# A minibinder against Streptomyces cholesterol esterase

A phenylalanine, with its large, flat, nonpolar ring, stands out among the mostly smaller side chains along one strand region of cholesterol esterase from Streptomyces. This enzyme is the target for a 76-residue minibinder, and the sequence shown may be just one domain of it. None of these binders has been made or assayed, so all structures and effects on binding are computed predictions.

Target sequence: MAFAGEVPVTVHAARVSASGVSASPSASGRGGLLPALATRMEQATIQDACVTSTAHLPVVGAVTAVVRIERASASGLTVEAGKATARSVQLSGAKFSTPQGSLQRPTGLFTVGAQKVSGSMVTTQPHAFTAGTITSRGVTIELHRGAGGCEGERPGE

Starting binder: SAEEFAELIAEFIAFFFGGDASDVTIELTKLDDGRYQINITYDDEDTDDRYRAVVIFEFDDDGVPFVDTLSLRQIN

Computed backbone of the complex, before any changes:
Amino acid sequence: MAFAGEVPVTVHAARVSASGVSASPSASGRGGLLPALATRMEQATIQDACVTSTAHLPVVGAVTAVVRIERASASGLTVEAGKATARSVQLSGAKFSTPQGSLQRPTGLFTVGAQKVSGSMVTTQPHAFTAGTITSRGVTIELHRGAGGCEGERPGE
Amino acid sequence: SAEEFAELIAEFIAFFFGGDASDVTIELTKLDDGRYQINITYDDEDTDDRYRAVVIFEFDDDGVPFVDTLSLRQIN
Repeated sequence: MAFAGEVPVTVHAARVSASGVSASPSASGRGGLLPALATRMEQATIQDACVTSTAHLPVVGAVTAVVRIERASASGLTVEAGKATARSVQLSGAKFSTPQGSLQRPTGLFTVGAQKVSGSMVTTQPHAFTAGTITSRGVTIELHRGAGGCEGERPGE
Repeated sequence: SAEEFAELIAEFIAFFFGGDASDVTIELTKLDDGRYQINITYDDEDTDDRYRAVVIFEFDDDGVPFVDTLSLRQIN
């Protein structure tokens, strides 16, 4: 039996820090057919992360996996996501590229480079990621029935 | 120009939220030290969330805009 398909993954982190960051829309030579942002980070650290995925299984119904991570660090990290939200974001040492020859493909798109980026209460639904190295601490995995996951990080209703 | 760069940043912020640059309000101010400040408000009509961003930037020796800091936060 094979479970195929791309189950949505949601990542929430209380704090994200990265250095040597570059982000660009679709890097395809045909132009971006899907609205996505590819972000490369030389170094990245996340704190108090919660990763959730909900699958709908034929017999059991909705099942949610929750992975909690106290801290993780990565080098050579690349993330592709279509949308991200944060309570706050801070950038320093950034350059935004205006349209140039390197942007002849997609009109109105741009590239962002930054020395340091940090954010709090970050939520994203990545489509893909790659990393050169990853180290993590404090990893726990939980499974439960039903939808929902990181809502247990609401300290007060 | 500073106005063109402010519009570019507005497009980036709208793209980040999955919206359109027309959903963004911009105010550009020249500071006393020669840097520029961009005050940006983005309203997400789907969620009624409102965000404020403050960008401090300057032009380097080659005339290229360089962002010293950008902070963004939800304000409602």

The starting design has no reliably placed pose and is the first running best. Each variant adds two binder mutations to the running best and is compared with it.

Variant 1. Leucine 8 to phenylalanine falls in helix 1, and phenylalanine 66 to tyrosine in strand 4. Without a settled pose, neither old residue has assignable contacts. The modelled interaction gets stronger, and both mutations are kept. Phe8 now rests against target Phe96, Leu103 and Pro106, and Tyr66 against target Gly93. The larger ring at position 8 plausibly fills a nonpolar patch, though the pair shares the credit.

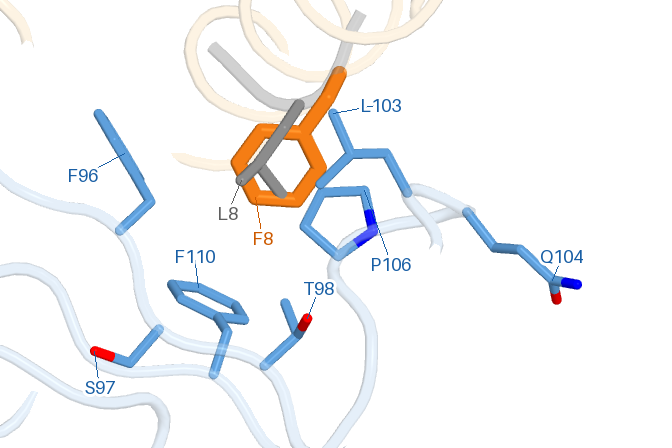
Leucine 8 to phenylalanine near target Phe96, Leu103 and Pro106, with the old side chain gray, the new one orange and target residues blue. Each close-up shows one of several predicted models, with close polar atoms joined by dashes; the text goes by what most predictions agree on, which may be fewer bonds.

Variant 2. Phenylalanine 8 to tyrosine adds a hydroxyl to the ring lying on target Phe96, Leu103 and Pro106. Leucine 70 to tryptophan enlarges a strand 4 residue that packs against target Leu91 and shares a backbone hydrogen bond with it. The pair is predicted to impair binding severely and is dropped. No dependable pose remains. A buried hydroxyl, an oversized indole or both could be responsible.

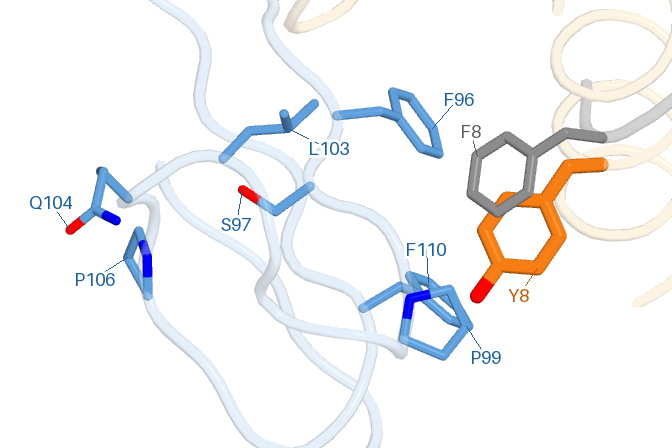
Phenylalanine 8 to tyrosine, with target Phe96, Leu103, Pro106 and Phe110.

Variant 3. Phenylalanine 16 to glutamine changes a helix 1 residue resting on target Leu37. Tyrosine 51 to phenylalanine changes a strand 3 residue that grazes target Thr85 and Ala86. Predicted binding improves, making this the running best. Gln16 still meets Leu37, and Phe51 brushes Ala86. Binder Asp46 gains a salt bridge to target Lys83 and binder Val64 reaches target Lys95, while binder Phe12 and Phe15 lose some packing. A flexible polar side chain at position 16 may suit the neighboring lysine-bearing loop.

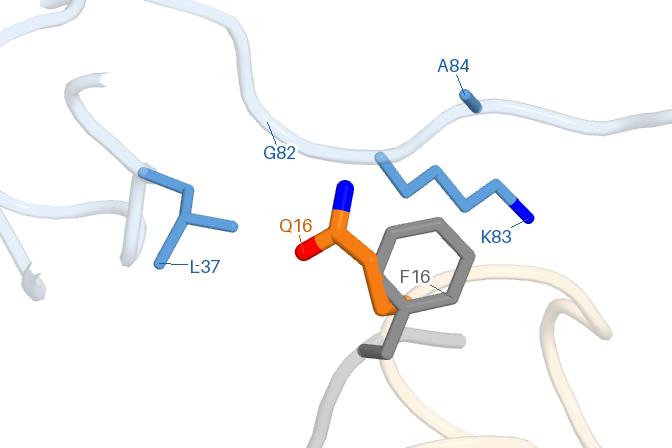
Phenylalanine 16 to glutamine, with target Leu37, Gly82, Lys83 and Ala84.

Variant 4. Glutamine 16 to valine shortens the side chain on target Leu37, and tyrosine 66 to aspartate removes a ring covering target Gly93 and Ala94. The modelled interaction gets weaker, so neither is kept. Val16 loses Leu37 and only skims target Gly82 and Lys83. Asp66 forms a salt bridge with target Lys95, but binder Val64 loses its contact there. An exposed ion pair probably cannot repay the lost packing.

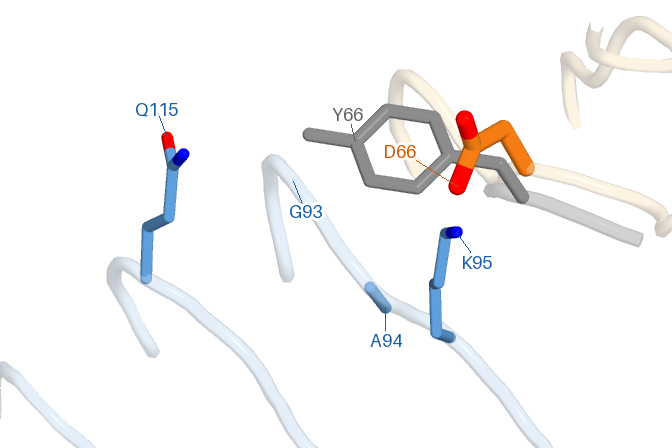
Tyrosine 66 to aspartate, with target Gly93, Ala94, Lys95 and Gln115.

Variant 5. Phenylalanine 15 to glutamate alters a helix 1 residue with no lasting target contact. Aspartate 68 to histidine alters a strand 4 residue whose backbone hydrogen-bonds to target Gly93. The mutations are predicted to improve binding, and both carry forward. His68 keeps that bond, Glu15 just reaches target Lys83, and binder Asp46 loses its salt bridge to that lysine. These contacts do not readily explain the gain, although replacing an idle nonpolar ring with an acid near a lysine may help.

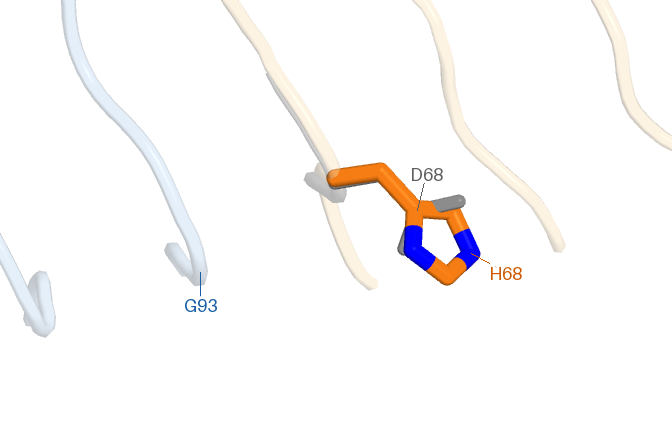
Aspartate 68 to histidine, beside target Gly93.

Variant 6. Glutamate 15 to aspartate shortens the acid that brushes target Lys83, and phenylalanine 17 to aspartate replaces a helix 1 ring lying on target Val89. The modelled interaction gets much weaker, and the variant is discarded. Asp15 grazes target Gly32, Asp17 holds no steady contact, and binder Leu72 also loses its packing on Val89. Stripping the nonpolar cover from that valine is the likelier cause.

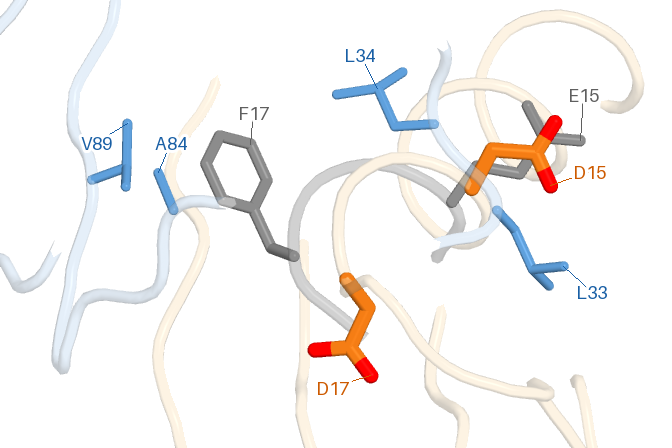
Glutamate 15 to aspartate and phenylalanine 17 to aspartate, with target Leu33, Leu34, Ala84 and Val89.

Variant 7. Phenylalanine 5 to arginine changes a helix 1 residue that sits against target Phe96 and Leu103. Glutamine 74 to methionine changes a strand 4 residue that packs on target Arg87 and bonds to its backbone. Predicted binding falls sharply, and the running best stands. The binder no longer has a reliable pose. A charge on the nonpolar patch seems the more disruptive change, since methionine can still make backbone bonds.

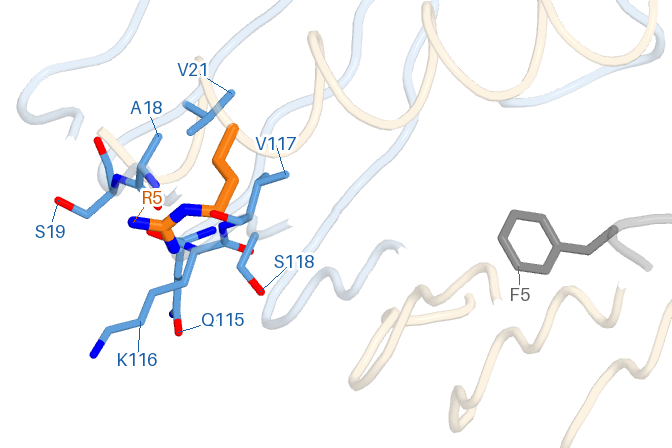
Phenylalanine 5 to arginine, with the variant laid onto the earlier pose and target Val21, Gln115, Lys116 and Val117 drawn.

Variant 8. Glutamate 4 to leucine replaces a helix 1 residue with no steady contact, and serine 71 to asparagine replaces a strand 4 residue lightly touching target Val89 and Gln90. The modelled interaction gets stronger, and this becomes the running best. Leu4 grazes target Leu103, Asn71 keeps the serine's light contacts, and binder Tyr66 gains packing on target Ala94. Leucine may extend the helix's nonpolar face, but the contact changes are small and neither mutation is tested alone.

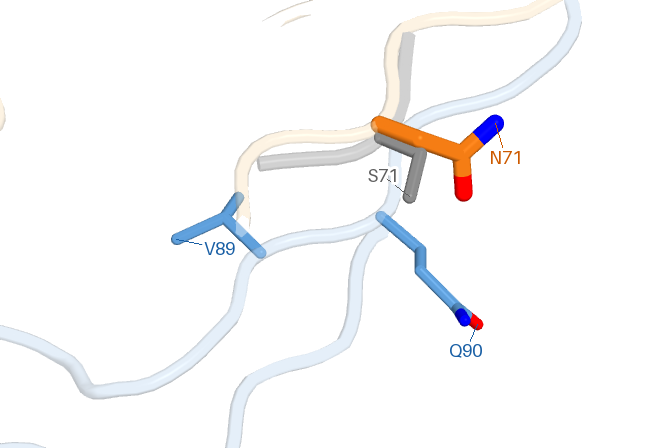
Serine 71 to asparagine, beside target Val89 and Gln90.

Variant 9. Glutamate 11 to arginine reverses the charge of a helix 1 residue lying against target Pro106. Leucine 70 to lysine adds a charge to the residue paired with target Leu91. Together they are predicted to impair binding greatly, and both are dropped. The pose becomes uncertain. Lysine would bring its charge into a nonpolar contact, and arginine might be repelled by nearby target Arg105.

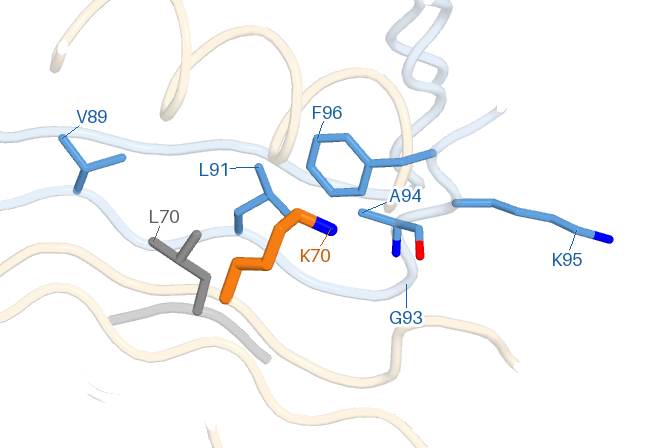
Leucine 70 to lysine, with the variant laid onto the earlier pose and target Val89, Leu91, Ala94 and Phe96 drawn.

Variant 10. Isoleucine 9 to methionine changes a helix 1 residue touching target Phe96, and serine 22 to aspartate changes a loop residue without stable target contacts. The modelled interaction gets weaker, and neither mutation stays. Met9 still touches Phe96, and Asp22 makes no steady contact. However, binder Gln16 and Gly19 lose their hydrogen bonds to target Ala84 and Lys83, and binder Phe17 leaves target Val89. Either mutation may unsettle the end of the helix and the following loop.

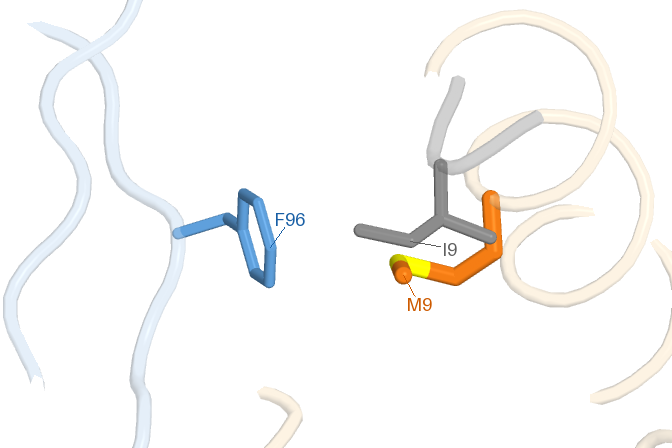
Isoleucine 9 to methionine, beside target Phe96.

Variant 11. Phenylalanine 17 to glutamate and leucine 72 to tyrosine change two residues that pack against target Val89. Leu72, in strand 4, also bonds to that valine's backbone. Predicted binding is far poorer, so the running best is unchanged. No trustworthy pose emerges. As in variant 6, an acid replaces the ring at position 17, which suggests that Val89 needs nonpolar partners. The bulkier tyrosine may add crowding.

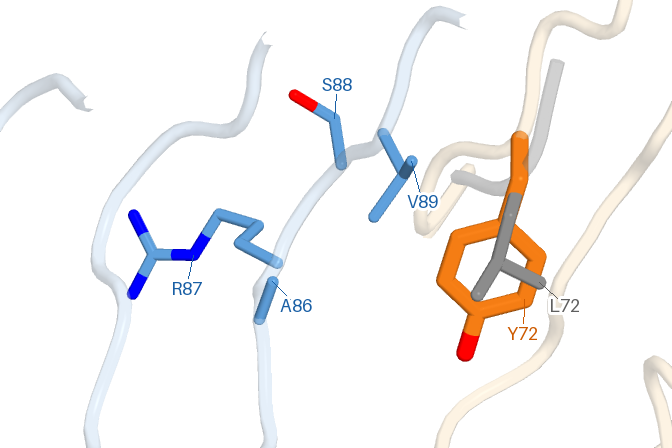
Leucine 72 to tyrosine, with target Ala86, Arg87, Ser88 and Val89.

Variant 12. Phenylalanine 8 to threonine shrinks the side chain on target Phe96, Leu103 and Pro106, while leucine 70 to glutamate puts an acid opposite target Leu91. The modelled interaction gets far weaker, and the pair is set aside. The binder has no settled position. Threonine is probably too small to span the patch, and glutamate would be costly to shield from water.

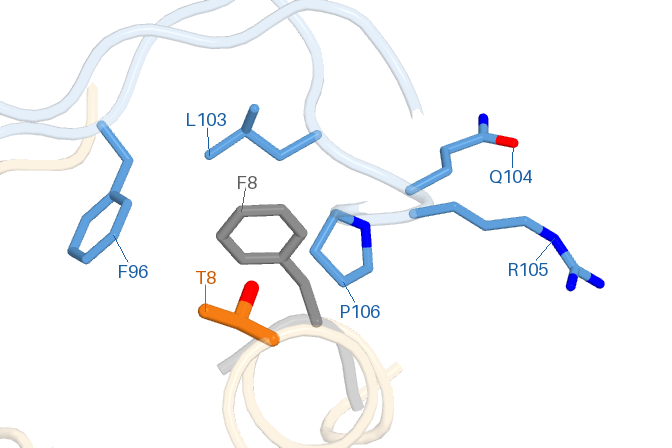
Phenylalanine 8 to threonine, with the variant laid onto the earlier pose and target Phe96, Leu103 and Pro106 drawn.

Variant 13. Glutamine 16 to tyrosine changes the residue that touches target Leu37 and bonds through its backbone to target Ala84. Proline 65 to glutamate changes a strand 4 residue skimming target Ala94, Lys95 and Phe96. A large loss of binding is predicted, and neither is kept. The pose cannot be assigned reliably. Proline's rigidity may help shape the start of the strand, and a ring at position 16 may fit poorly.

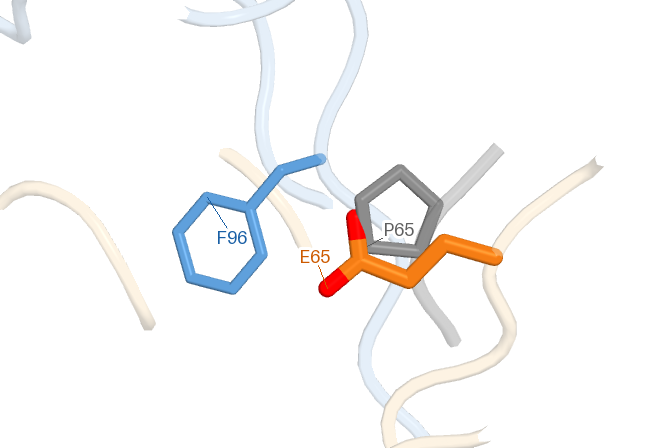
Proline 65 to glutamate, with the variant laid onto the earlier pose beside target Phe96.

Variant 14. Phenylalanine 51 to tyrosine and tyrosine 66 to phenylalanine restore two starting residues. Phe51 brushes target Ala86 and Arg87, and Tyr66 covers target Gly93 and Ala94. The modelled interaction is essentially unchanged, and the running best is retained. Tyr51 grazes Ala86, while Phe66 makes the tyrosine's contacts. Unless the effects cancel, neither hydroxyl matters much, which points tentatively to Phe8 and Gln16 as the sources of the gains in variants 1 and 3.

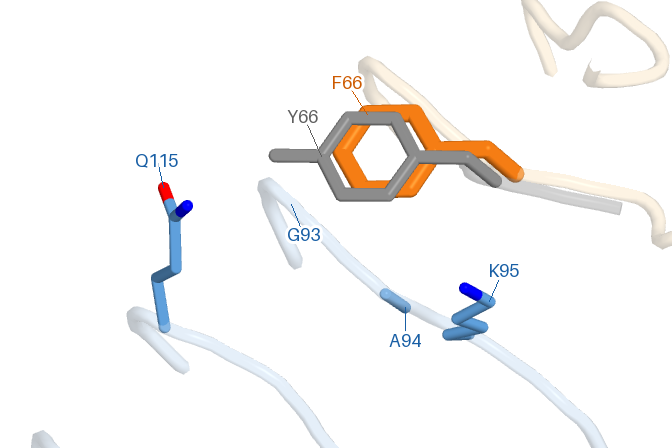
Tyrosine 66 to phenylalanine, with target Gly93, Ala94, Lys95 and Gln115.

Variant 15. Leucine 4 to tryptophan enlarges the residue grazing target Leu103, and glycine 18 to aspartate adds a side chain to a loop residue with no steady contact. They are predicted to impair binding substantially and are dropped. The binder adopts a different pose, with Trp4 making no lasting contact and Asp18 meeting target Ser92 and hydrogen-bonding to the backbone of target Gly93. Glycine may allow a turn after the helix that aspartate disfavors.

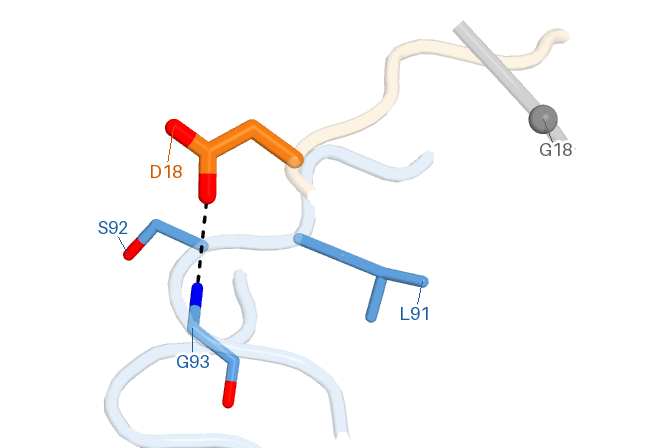
Glycine 18 to aspartate, with the old binder laid onto the new pose near target Leu91, Ser92 and Gly93.

Variant 16. Glutamine 16 to leucine changes the partner of target Leu37 and Ala84, and leucine 70 to phenylalanine changes the partner of target Leu91. The modelled interaction gets much weaker, and the variant is not adopted. Both new residues keep the old contacts, but the pose shifts. Binder Gly19 loses its hydrogen bond to target Lys83, and binder Tyr66 comes off target Ala94. The larger ring at position 70 may nudge the binder out of place, though the lost amide could also matter.

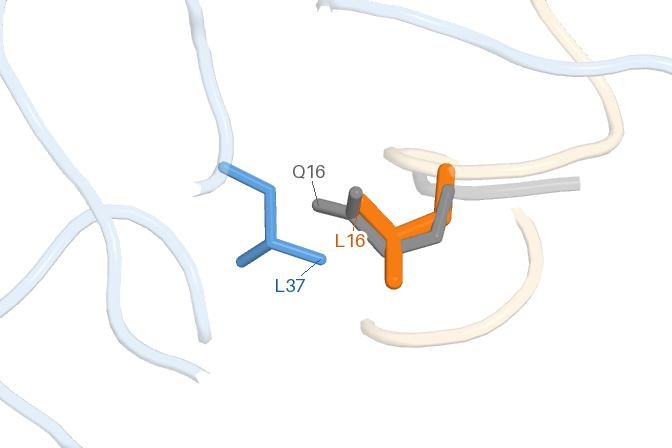
Glutamine 16 to leucine, beside target Leu37.

The best design overall is variant 8, which accumulates the mutations of variants 1, 3, 5 and 8. It is predicted to bind far better than the start, with a confidently modelled interface.

Final binder: SAELFAEFIAEFIAEQFGGDASDVTIELTKLDDGRYQINITYDDEDTDDRFRAVVIFEFDDDGVPYVHTLNLRQIN

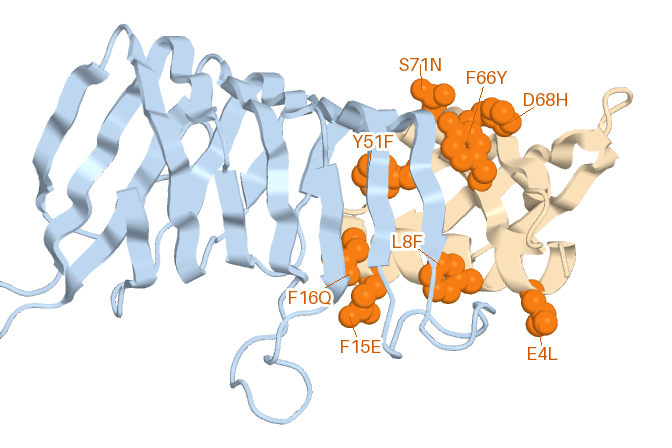
The final complex, with the target pale blue, the binder pale orange and side chains that differ from the start as orange spheres.

The predictions favor a binder that pairs a strand with the target's backbone and lays a nonpolar helix face alongside it. Binder Val67, His68, Leu70, Leu72 and Gln74 make backbone hydrogen bonds along target Ala94, Gly93, Leu91, Val89 and Arg87. Binder Phe5, Phe8, Ile9 and Phe12 surround target Phe96, with the rings also reaching target Leu103, Pro106 and Phe110. Binder Phe17 and Leu72 cover target Val89. At the margins, binder Gln16 and Gly19 bond to target Ala84 and Lys83, and binder Asp60 forms a salt bridge with target Lys95.

The favored side chains on the binder are phenylalanine at 5, 8 and 17, leucine at 70 and 72, glutamine at 16, and either tyrosine or phenylalanine at 66. Gly18 and Pro65 are worth preserving, probably for backbone shape. Because mutations always come in pairs, each preference is an inference. The predictions argue against charges in the nonpolar contacts, larger rings at 70 or 72, and trading packing for an exposed salt bridge.